# A helical minibinder against the loops of a MaoC family dehydratase

A leucine sat in a loop of the target between a glutamine and a pair of glutamates, a hydrophobic side chain in polar surroundings. Other loops brought a valine, a tyrosine and further charged residues to the site. The target was a MaoC family dehydratase from Eubacteriales Family XIII. Incertae Sedis, and the binder was a helical minibinder of 91 residues.

Target sequence: MGDIRNFRVGDKAAIKQKVTKQIIEDYADLSGDRNPIHMDIKYAEKTVFGERIAHGLFCQALVSNVIGNKLPGEGAILLTERINYKKPVYIGDEIQCVCEIKEVRPAKNQCLVAFDCINQLEECVLDGEALVLLL

Starting binder sequence: NNAAELAEMRREIQEAREQFHMLDMMYLQYAAETDGDISELRRRHKQMRRMLRDLVNAFEEGAPVEEMWEMLEDLKEAFEEFEEALEEAAQ

The two are predicted to dock like this:
């Protein structure tokens, strides 16, 4: 269906997402991850972070959004990822996730996508790379 | 708000981001190394982060520049108070 040769090294796509209290609840319901660092205000207040933080994989969901909807988009399948969790994400943060094609592999109809998630304070909260197959 | 005022505020916000980043790193390093009570530092650190976030949001939403200058002045005071608290804790 799709042809990875339609994409170029350096092609970029991005989204922005406000982190809400509801997002944390929804992710906990979806994943079953109810670690008190995400869910319990009194517990989180005593940590070095001082308040609840979002689940780390929430930002990967933003990466998945960009890859599946925009770059390379329809038919994209994530094969492997390397993810670095660099800074916490708080309720009220705005996260910009940027993806960029770093390599195109026509023989297997694949590409390598680098990604960063940056908050409104210009701190990188997550980065990494994904190997993507285009169906 | 005019373009010159917004450009100046954008520069001030960028400087505040850089200062917060330095203080955040110092806070995390101190918290990792100390067995002492960090409750005051933790509270002040959370306050600084929220104040900076609020200022950035105000800028992006087009708040009056006069309001943002007041927020920036309050944030700079919070930075100074945090630095003083950290120095006292490290003695």

All structures and binding effects here were computed rather than measured, and may be mistaken.

In the starting model, binder R17 and F20 from helix 1 and L52 from helix 2 gathered around that leucine, target L121. Helix 1 also reached target E122, K87 and V48, while helix 2 ran past target E51, Y90 and Q120. Each trial made one or more substitutions in the parent, meaning the best design at that point.

## The charged positions facing target K87, E51 and Q120

The D24W variant was built from the starting design in trial 1 and was predicted to be a far weaker binder. Binder D24, on helix 1, had formed a salt bridge with target K87 while lying near the like charge of target E123. With tryptophan there, the binder could not be placed on the target with confidence. Losing the salt bridge probably outweighed any relief from repulsion, and the large ring may also have fitted poorly among charged side chains. D24 was kept.

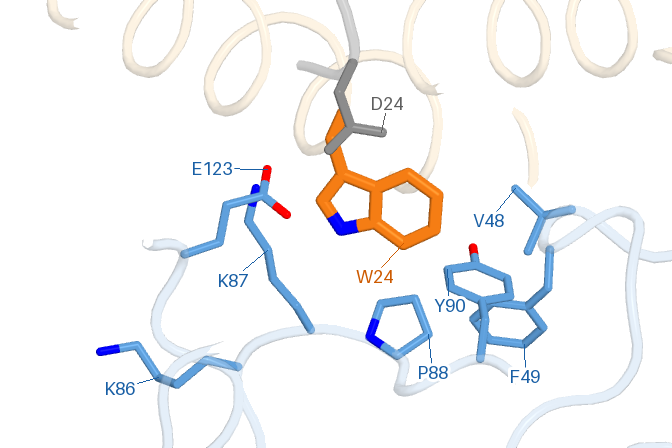
D24W is shown with the old side chain in gray, the new one in orange and target residues, including K87, Y90 and E123, in blue. Each close-up shows one of several predicted models, with close polar atoms joined by dashes; the text counts only contacts that most of the models share.

Trial 2 evaluated K46E, which was modelled to bind far more weakly than the parent. Binder K46, on helix 2, had hydrogen-bonded to the backbone of target G50 and rested against target E51. The variant gave no reliable bound arrangement. The likeliest cause was the negative charge brought next to E51, and the substitution was dropped.

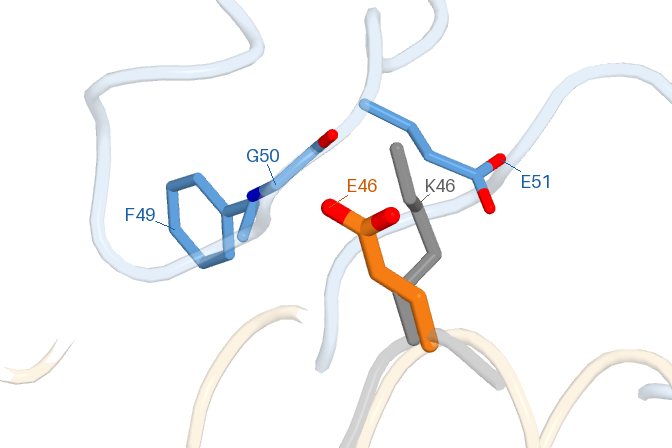
Binder substitution K46E is shown with target F49, G50 and E51.

Applied to the parent in trial 3, R53Y strongly disfavored predicted binding. Binder R53, further along helix 2, had donated a hydrogen bond to the backbone of target I91 and lain against target G92 and Q120. How the variant would sit on the target was uncertain. A rigid aromatic ring presumably could not reproduce the flexible reach of arginine toward that backbone, and the parent stood.

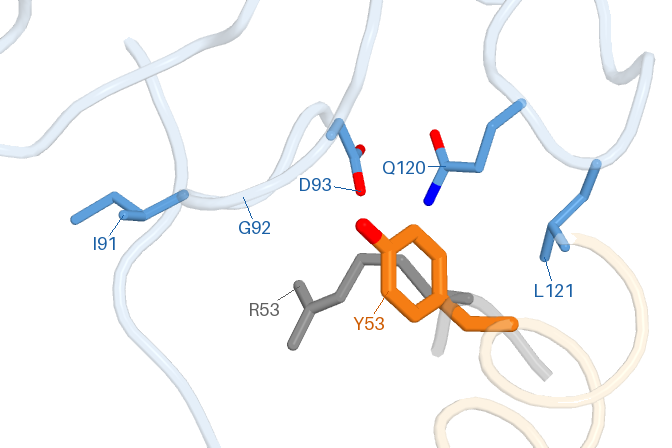
R53Y is shown with target I91, G92, D93, Q120 and L121.

In trial 4, the combination of R49Q, R53E and V56I appeared highly unfavorable to computed binding. Besides replacing R53, it altered binder R49, which had paired with target E51 and leaned on target Y90, and binder V56, which had touched target Q120. No dependable complex emerged. Removing positive charge and adding a carboxylate near target E51 and D93 may have made the surfaces repel, though no single substitution could be blamed. None was carried forward.

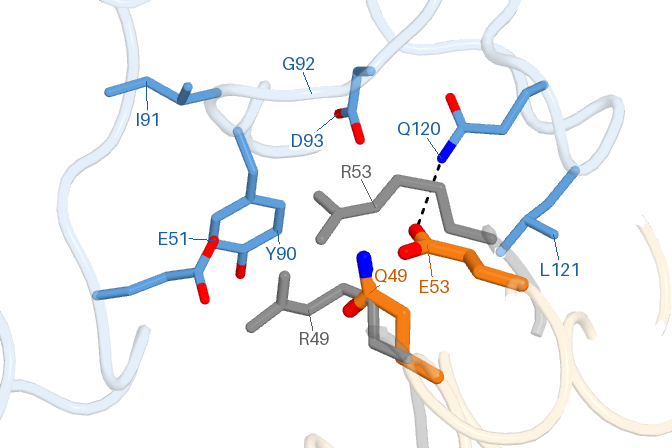
R53E and R49Q are shown with target residues including E51, Y90, D93 and Q120.

## Along the target loop from T47 to E51

Benchmarked against the parent in trial 5, the R42A variant ranked higher for predicted binding. Binder R42, on helix 2, had hydrogen-bonded to the backbone of target E45 and K46 and packed against target K46, V48 and G50. Alanine only grazed target T47, V48 and G50. Elsewhere, binder loop residue I38 settled onto target V48, while binder K46 lost its hydrogen bond to target G50 and binder V56 drew away from target Q120.

These contacts did not readily explain a gain. Perhaps the smaller side chain let the binder's loop approach V48, or avoided the cost of immobilizing an arginine. The R42A variant became the parent.

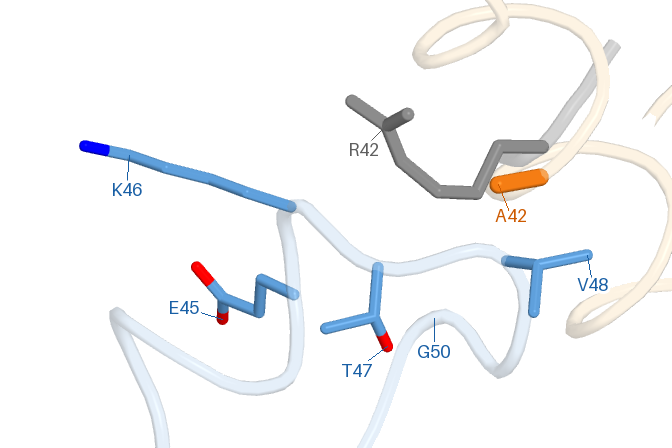
R42A is shown with target E45, K46, T47, V48 and G50.

In trial 6, the R50H variant outperformed the parent in modelled binding. Binder R50, on helix 2, had made a salt bridge with target E51, and histidine made a hydrogen bond to the same residue. Binder E60 also ceased to lie close to the like charge of target E94. A compact hydrogen-bonding side chain may have suited E51, which already had binder R49 as a charged partner, and the eased repulsion may have helped. R50H was carried forward with R42A.

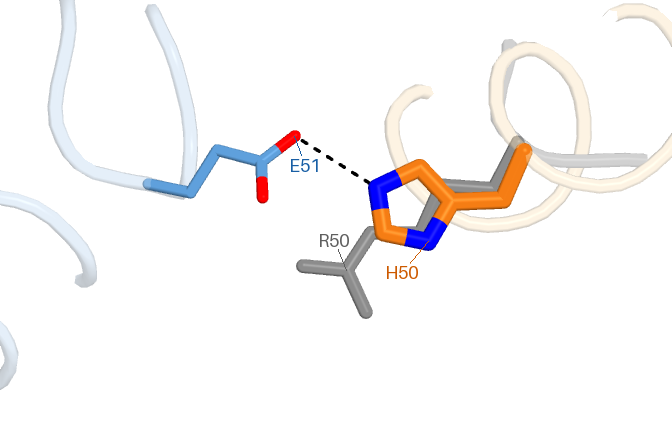
R50H is shown with target E51.

The variant built for trial 7 combined D24Q, A42T and V56A, and was expected to be much the weaker binder. Glutamine at binder position 24 exchanged the salt bridge with target K87 for a hydrogen bond to target E123. Threonine at 42 skimmed the target loop just as alanine had. Binder V56, back against target Q120 in this parent, gave way to an alanine that hardly reached it, and binder I38 no longer packed against target V48.

The result agreed with trial 1 in suggesting that the K87 salt bridge mattered, but the lost packing could also have been responsible. The parent was retained.

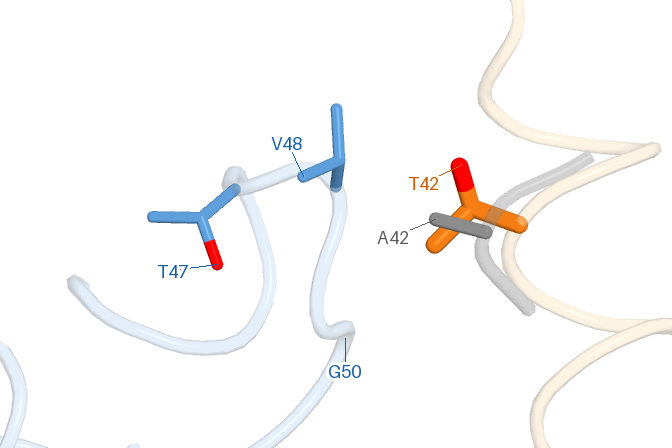
A42T is shown with target T47, V48 and G50.

Trial 8 evaluated I38K, and this binder was predicted to bind more weakly than the parent. Isoleucine in the binder's loop had packed against target V48, whereas lysine made only glancing contact. A branched hydrocarbon was probably a better partner for valine than a flexible side chain whose charged tip prefers water. I38 stayed.

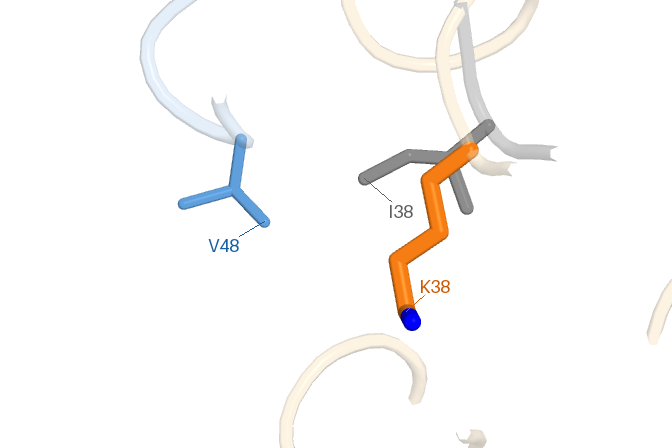
I38K is shown with target V48.

## Around target L121

Applied to the parent in trial 9, H21Q was neutral for predicted binding. Binder H21, on helix 1, had hydrogen-bonded to the backbone of target L121 and rested on target E123, and glutamine did the same. Both side chains can donate a hydrogen bond at a similar reach, which probably made them interchangeable. The substitution was not adopted.

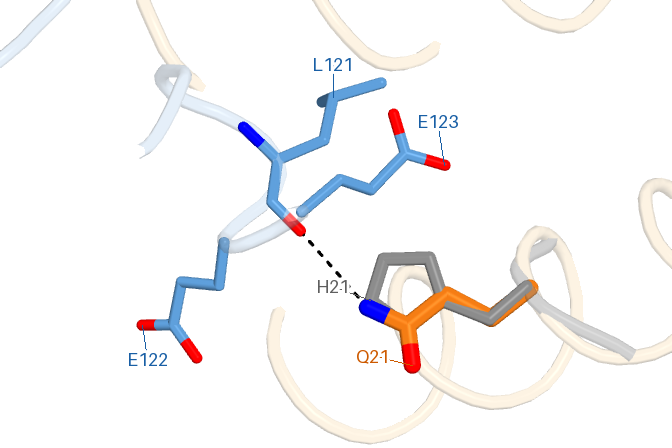
H21Q is shown with target L121, E122 and E123.

In trial 10, F20Y, N57D and E61A, placed together in the parent, were favorable to computed binding. Tyrosine at binder position 20 preserved the aromatic packing against target L121. On helix 2, N57 had made no lasting contact, but aspartate formed a salt bridge with K18, on a target strand, and a hydrogen bond to target Q120. Binder position 61 had no steady partner before or after.

The new interactions of D57 offered the most visible explanation, although no variant separated its effect from the others. All three substitutions entered the parent.

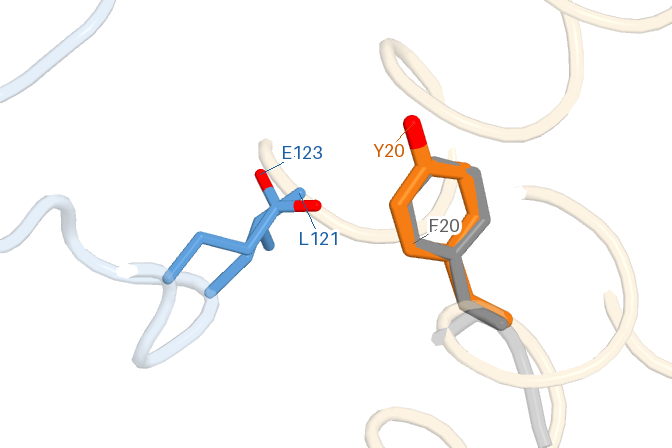
F20Y is shown with target L121 and E123.

Compared with this new parent in trial 11, the R17V variant ranked about equally for predicted binding. Binder R17 had hydrogen-bonded to the backbone of target Q120, packed against target L121 and E122, and formed a salt bridge with E122. Valine merely brushed L121 and E122. The contacts did not explain why so much could be given up at no evident cost. R17 remained in the parent.

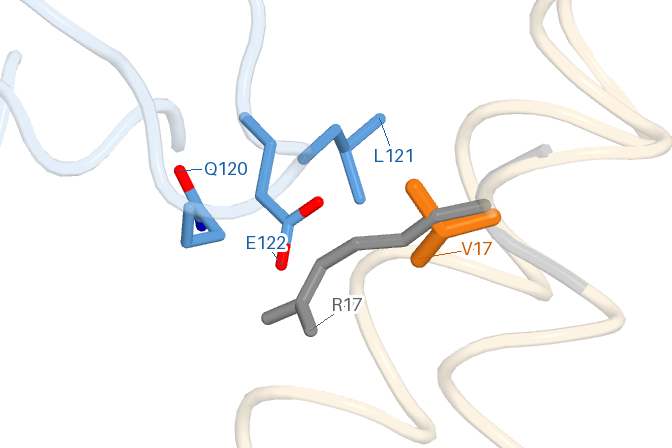
R17V is shown with target Q120, L121 and E122.

In trial 12, the modelled binding of a variant carrying E5Q, H21Q and L28M roughly paralleled the parent's. All three lay on helix 1. Position 5 had no steady target contact in either form, and Q21 again preserved the contacts of histidine. Methionine at 28 packed against target V48, which leucine had scarcely reached, while binder D57 lost its hydrogen bond to target Q120. The gain and loss may have cancelled, or both may have been minor. The parent was unchanged.

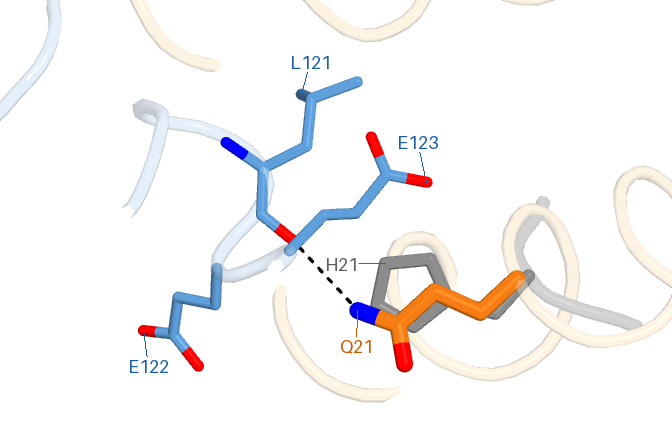
H21Q is shown beside target L121, E122 and E123.

## The binder's N-terminus and the faces of its helices

The A3P variant, built from the parent in trial 13, was predicted to be neither clearly stronger nor weaker. Neither alanine nor proline at binder position 3 engaged the target steadily. Proline disrupts the middle of a helix but is often accepted in the first turn, which may explain the tolerance here. It was not carried forward.

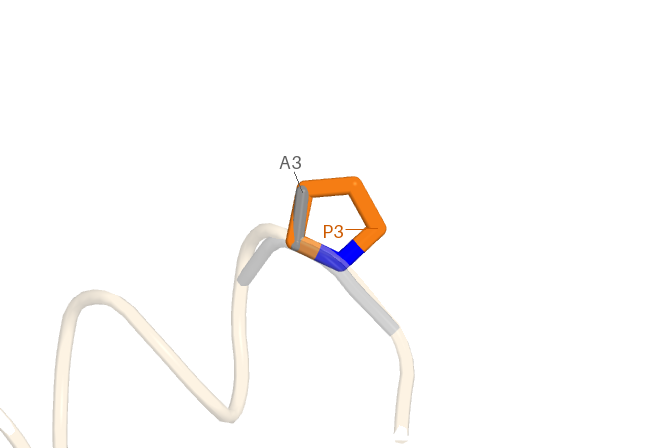
A3P is shown on the binder, with no target residue near enough to be drawn.

Trial 14 evaluated L52E, which was computed to bind far more weakly than the parent. Binder L52 had packed against target L121, and with glutamate there no convincing binding mode was found. Burying a carboxylate against a leucine costs hydration without supplying a polar partner, so the substitution probably spoiled a hydrophobic part of the interface. L52 was kept.

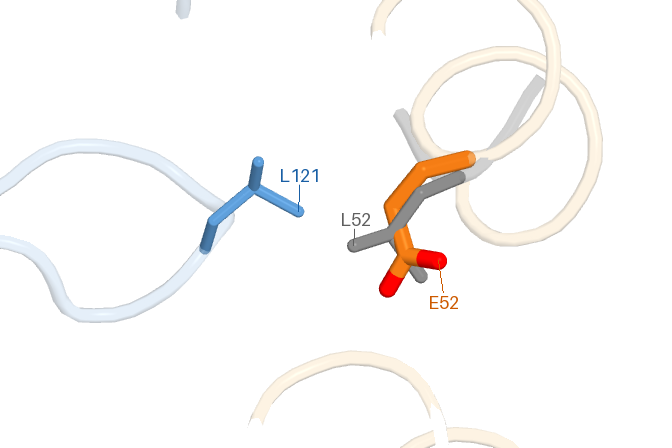
L52E is shown with target L121.

Introduced into the parent in trial 15, K46L left predicted binding about the same. The binder's lysine had rested on target E51, and leucine spread across target G50, E51 and Y90. Binder R49 moved its salt bridge from target E51 to D93 and touched target L121, binder H50 shifted its packing from target E51 to Y90, and binder I38 came away from target V48.

Position 46 therefore seemed not to need a positive charge, which supported repulsion as the explanation for K46E in the earlier design. The parent kept its lysine.

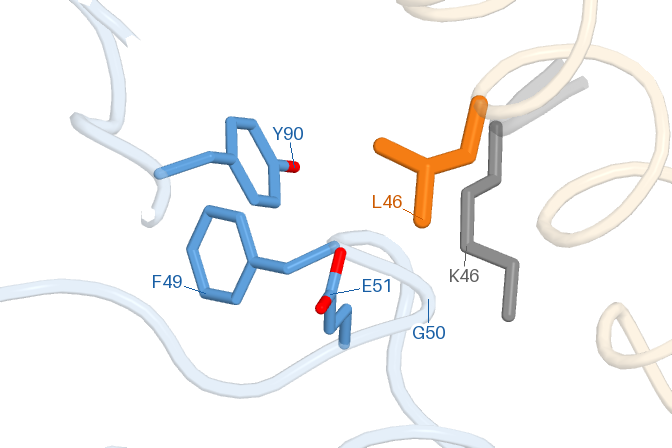
Binder substitution K46L is shown with target F49, G50, E51 and Y90.

In trial 16, H21Q, placed alone in the current parent, seemed inconsequential for modelled binding. Glutamine maintained the hydrogen bond to the backbone of target L121 but this time did not pack against target E123, suggesting that this packing contributed little. H21 was retained.

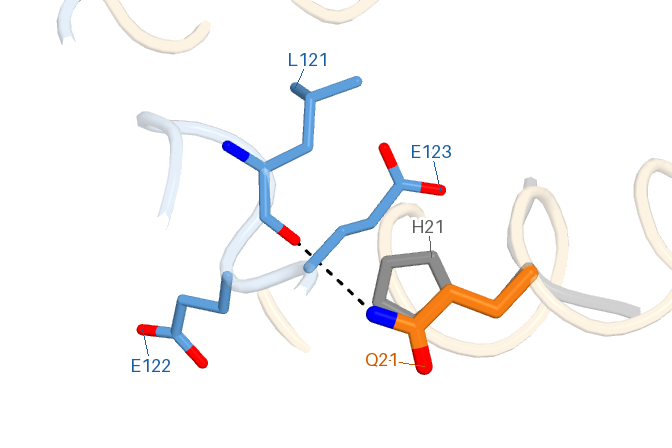
H21Q is shown alongside target L121, E122 and E123.

Benchmarked against the parent in trial 17, a variant with R11G, L28M and E80G ranked about level for predicted binding. Binder positions 11, on helix 1, and 80, on helix 3, had no persistent target contact in either form. Glycine tends to destabilize helices, but no net penalty appeared. M28 again turned a faint contact with target V48 into packing, and again the variant as a whole gained nothing clear. None of these substitutions was adopted.

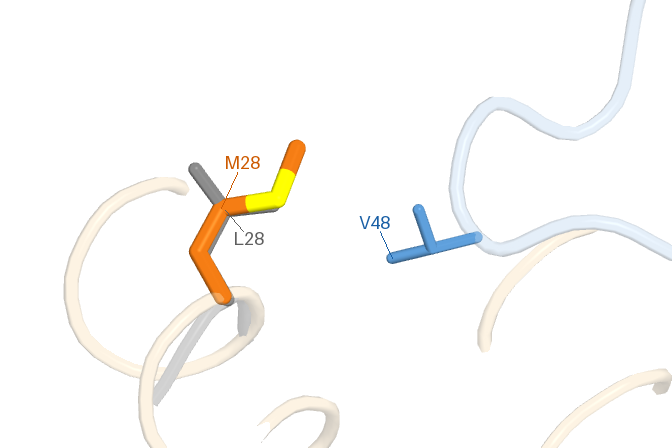
L28M is shown with target V48.

## The whole interface

The best design overall came from trial 10 and carried F20Y, R42A, R50H, N57D and E61A. It was predicted to bind far better than the starting design, and its interface was modelled with confidence.

Final binder sequence: NNAAELAEMRREIQEAREQYHMLDMMYLQYAAETDGDISELARRHKQMRHMLRDLVDAFEAGAPVEEMWEMLEDLKEAFEEFEEALEEAAQ

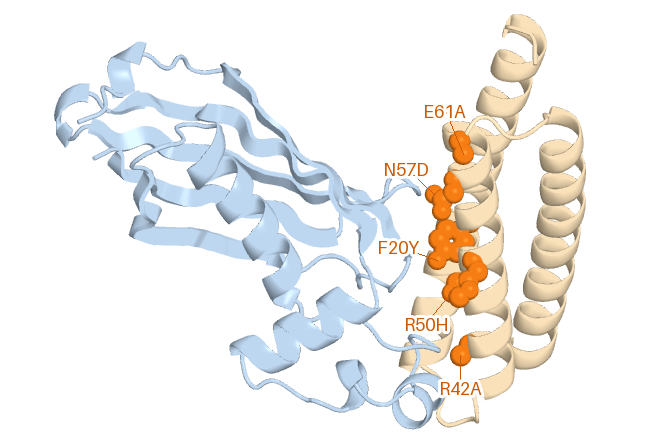
The final complex is shown with the target in pale blue, the binder in pale orange and the side chains that differ from the start as orange spheres.

The predictions favored nonpolar partners for target L121 and V48. At L121 this meant leucine at binder position 52, accompanied by an aromatic ring at 20, where only phenylalanine and tyrosine were examined. At V48 it meant isoleucine at binder position 38, alongside binder Y27, which was never varied. Nearby, a small alanine at binder position 42 was preferred to arginine.

Around this packing, the predictions favored complementary polar side chains on the binder: aspartate at 24 facing target K87, histidine at 50 facing target E51, and arginine at 53, which reached the backbone of target I91 and paired with target D93 in the final model. Arginine at 49 opposite target E51, valine at 56 against target Q120 and aspartate at 57 opposite target K18 were supported only by combined substitutions. Other binder positions had more latitude, accepting valine at 17, glutamine at 21 and leucine at 46.

The changes to avoid, by these predictions, were charged side chains against the hydrophobic residues (L52E and I38K), an acid beside target E51 (K46E), and bulky aromatics in place of the charged residues at binder positions 24 and 53.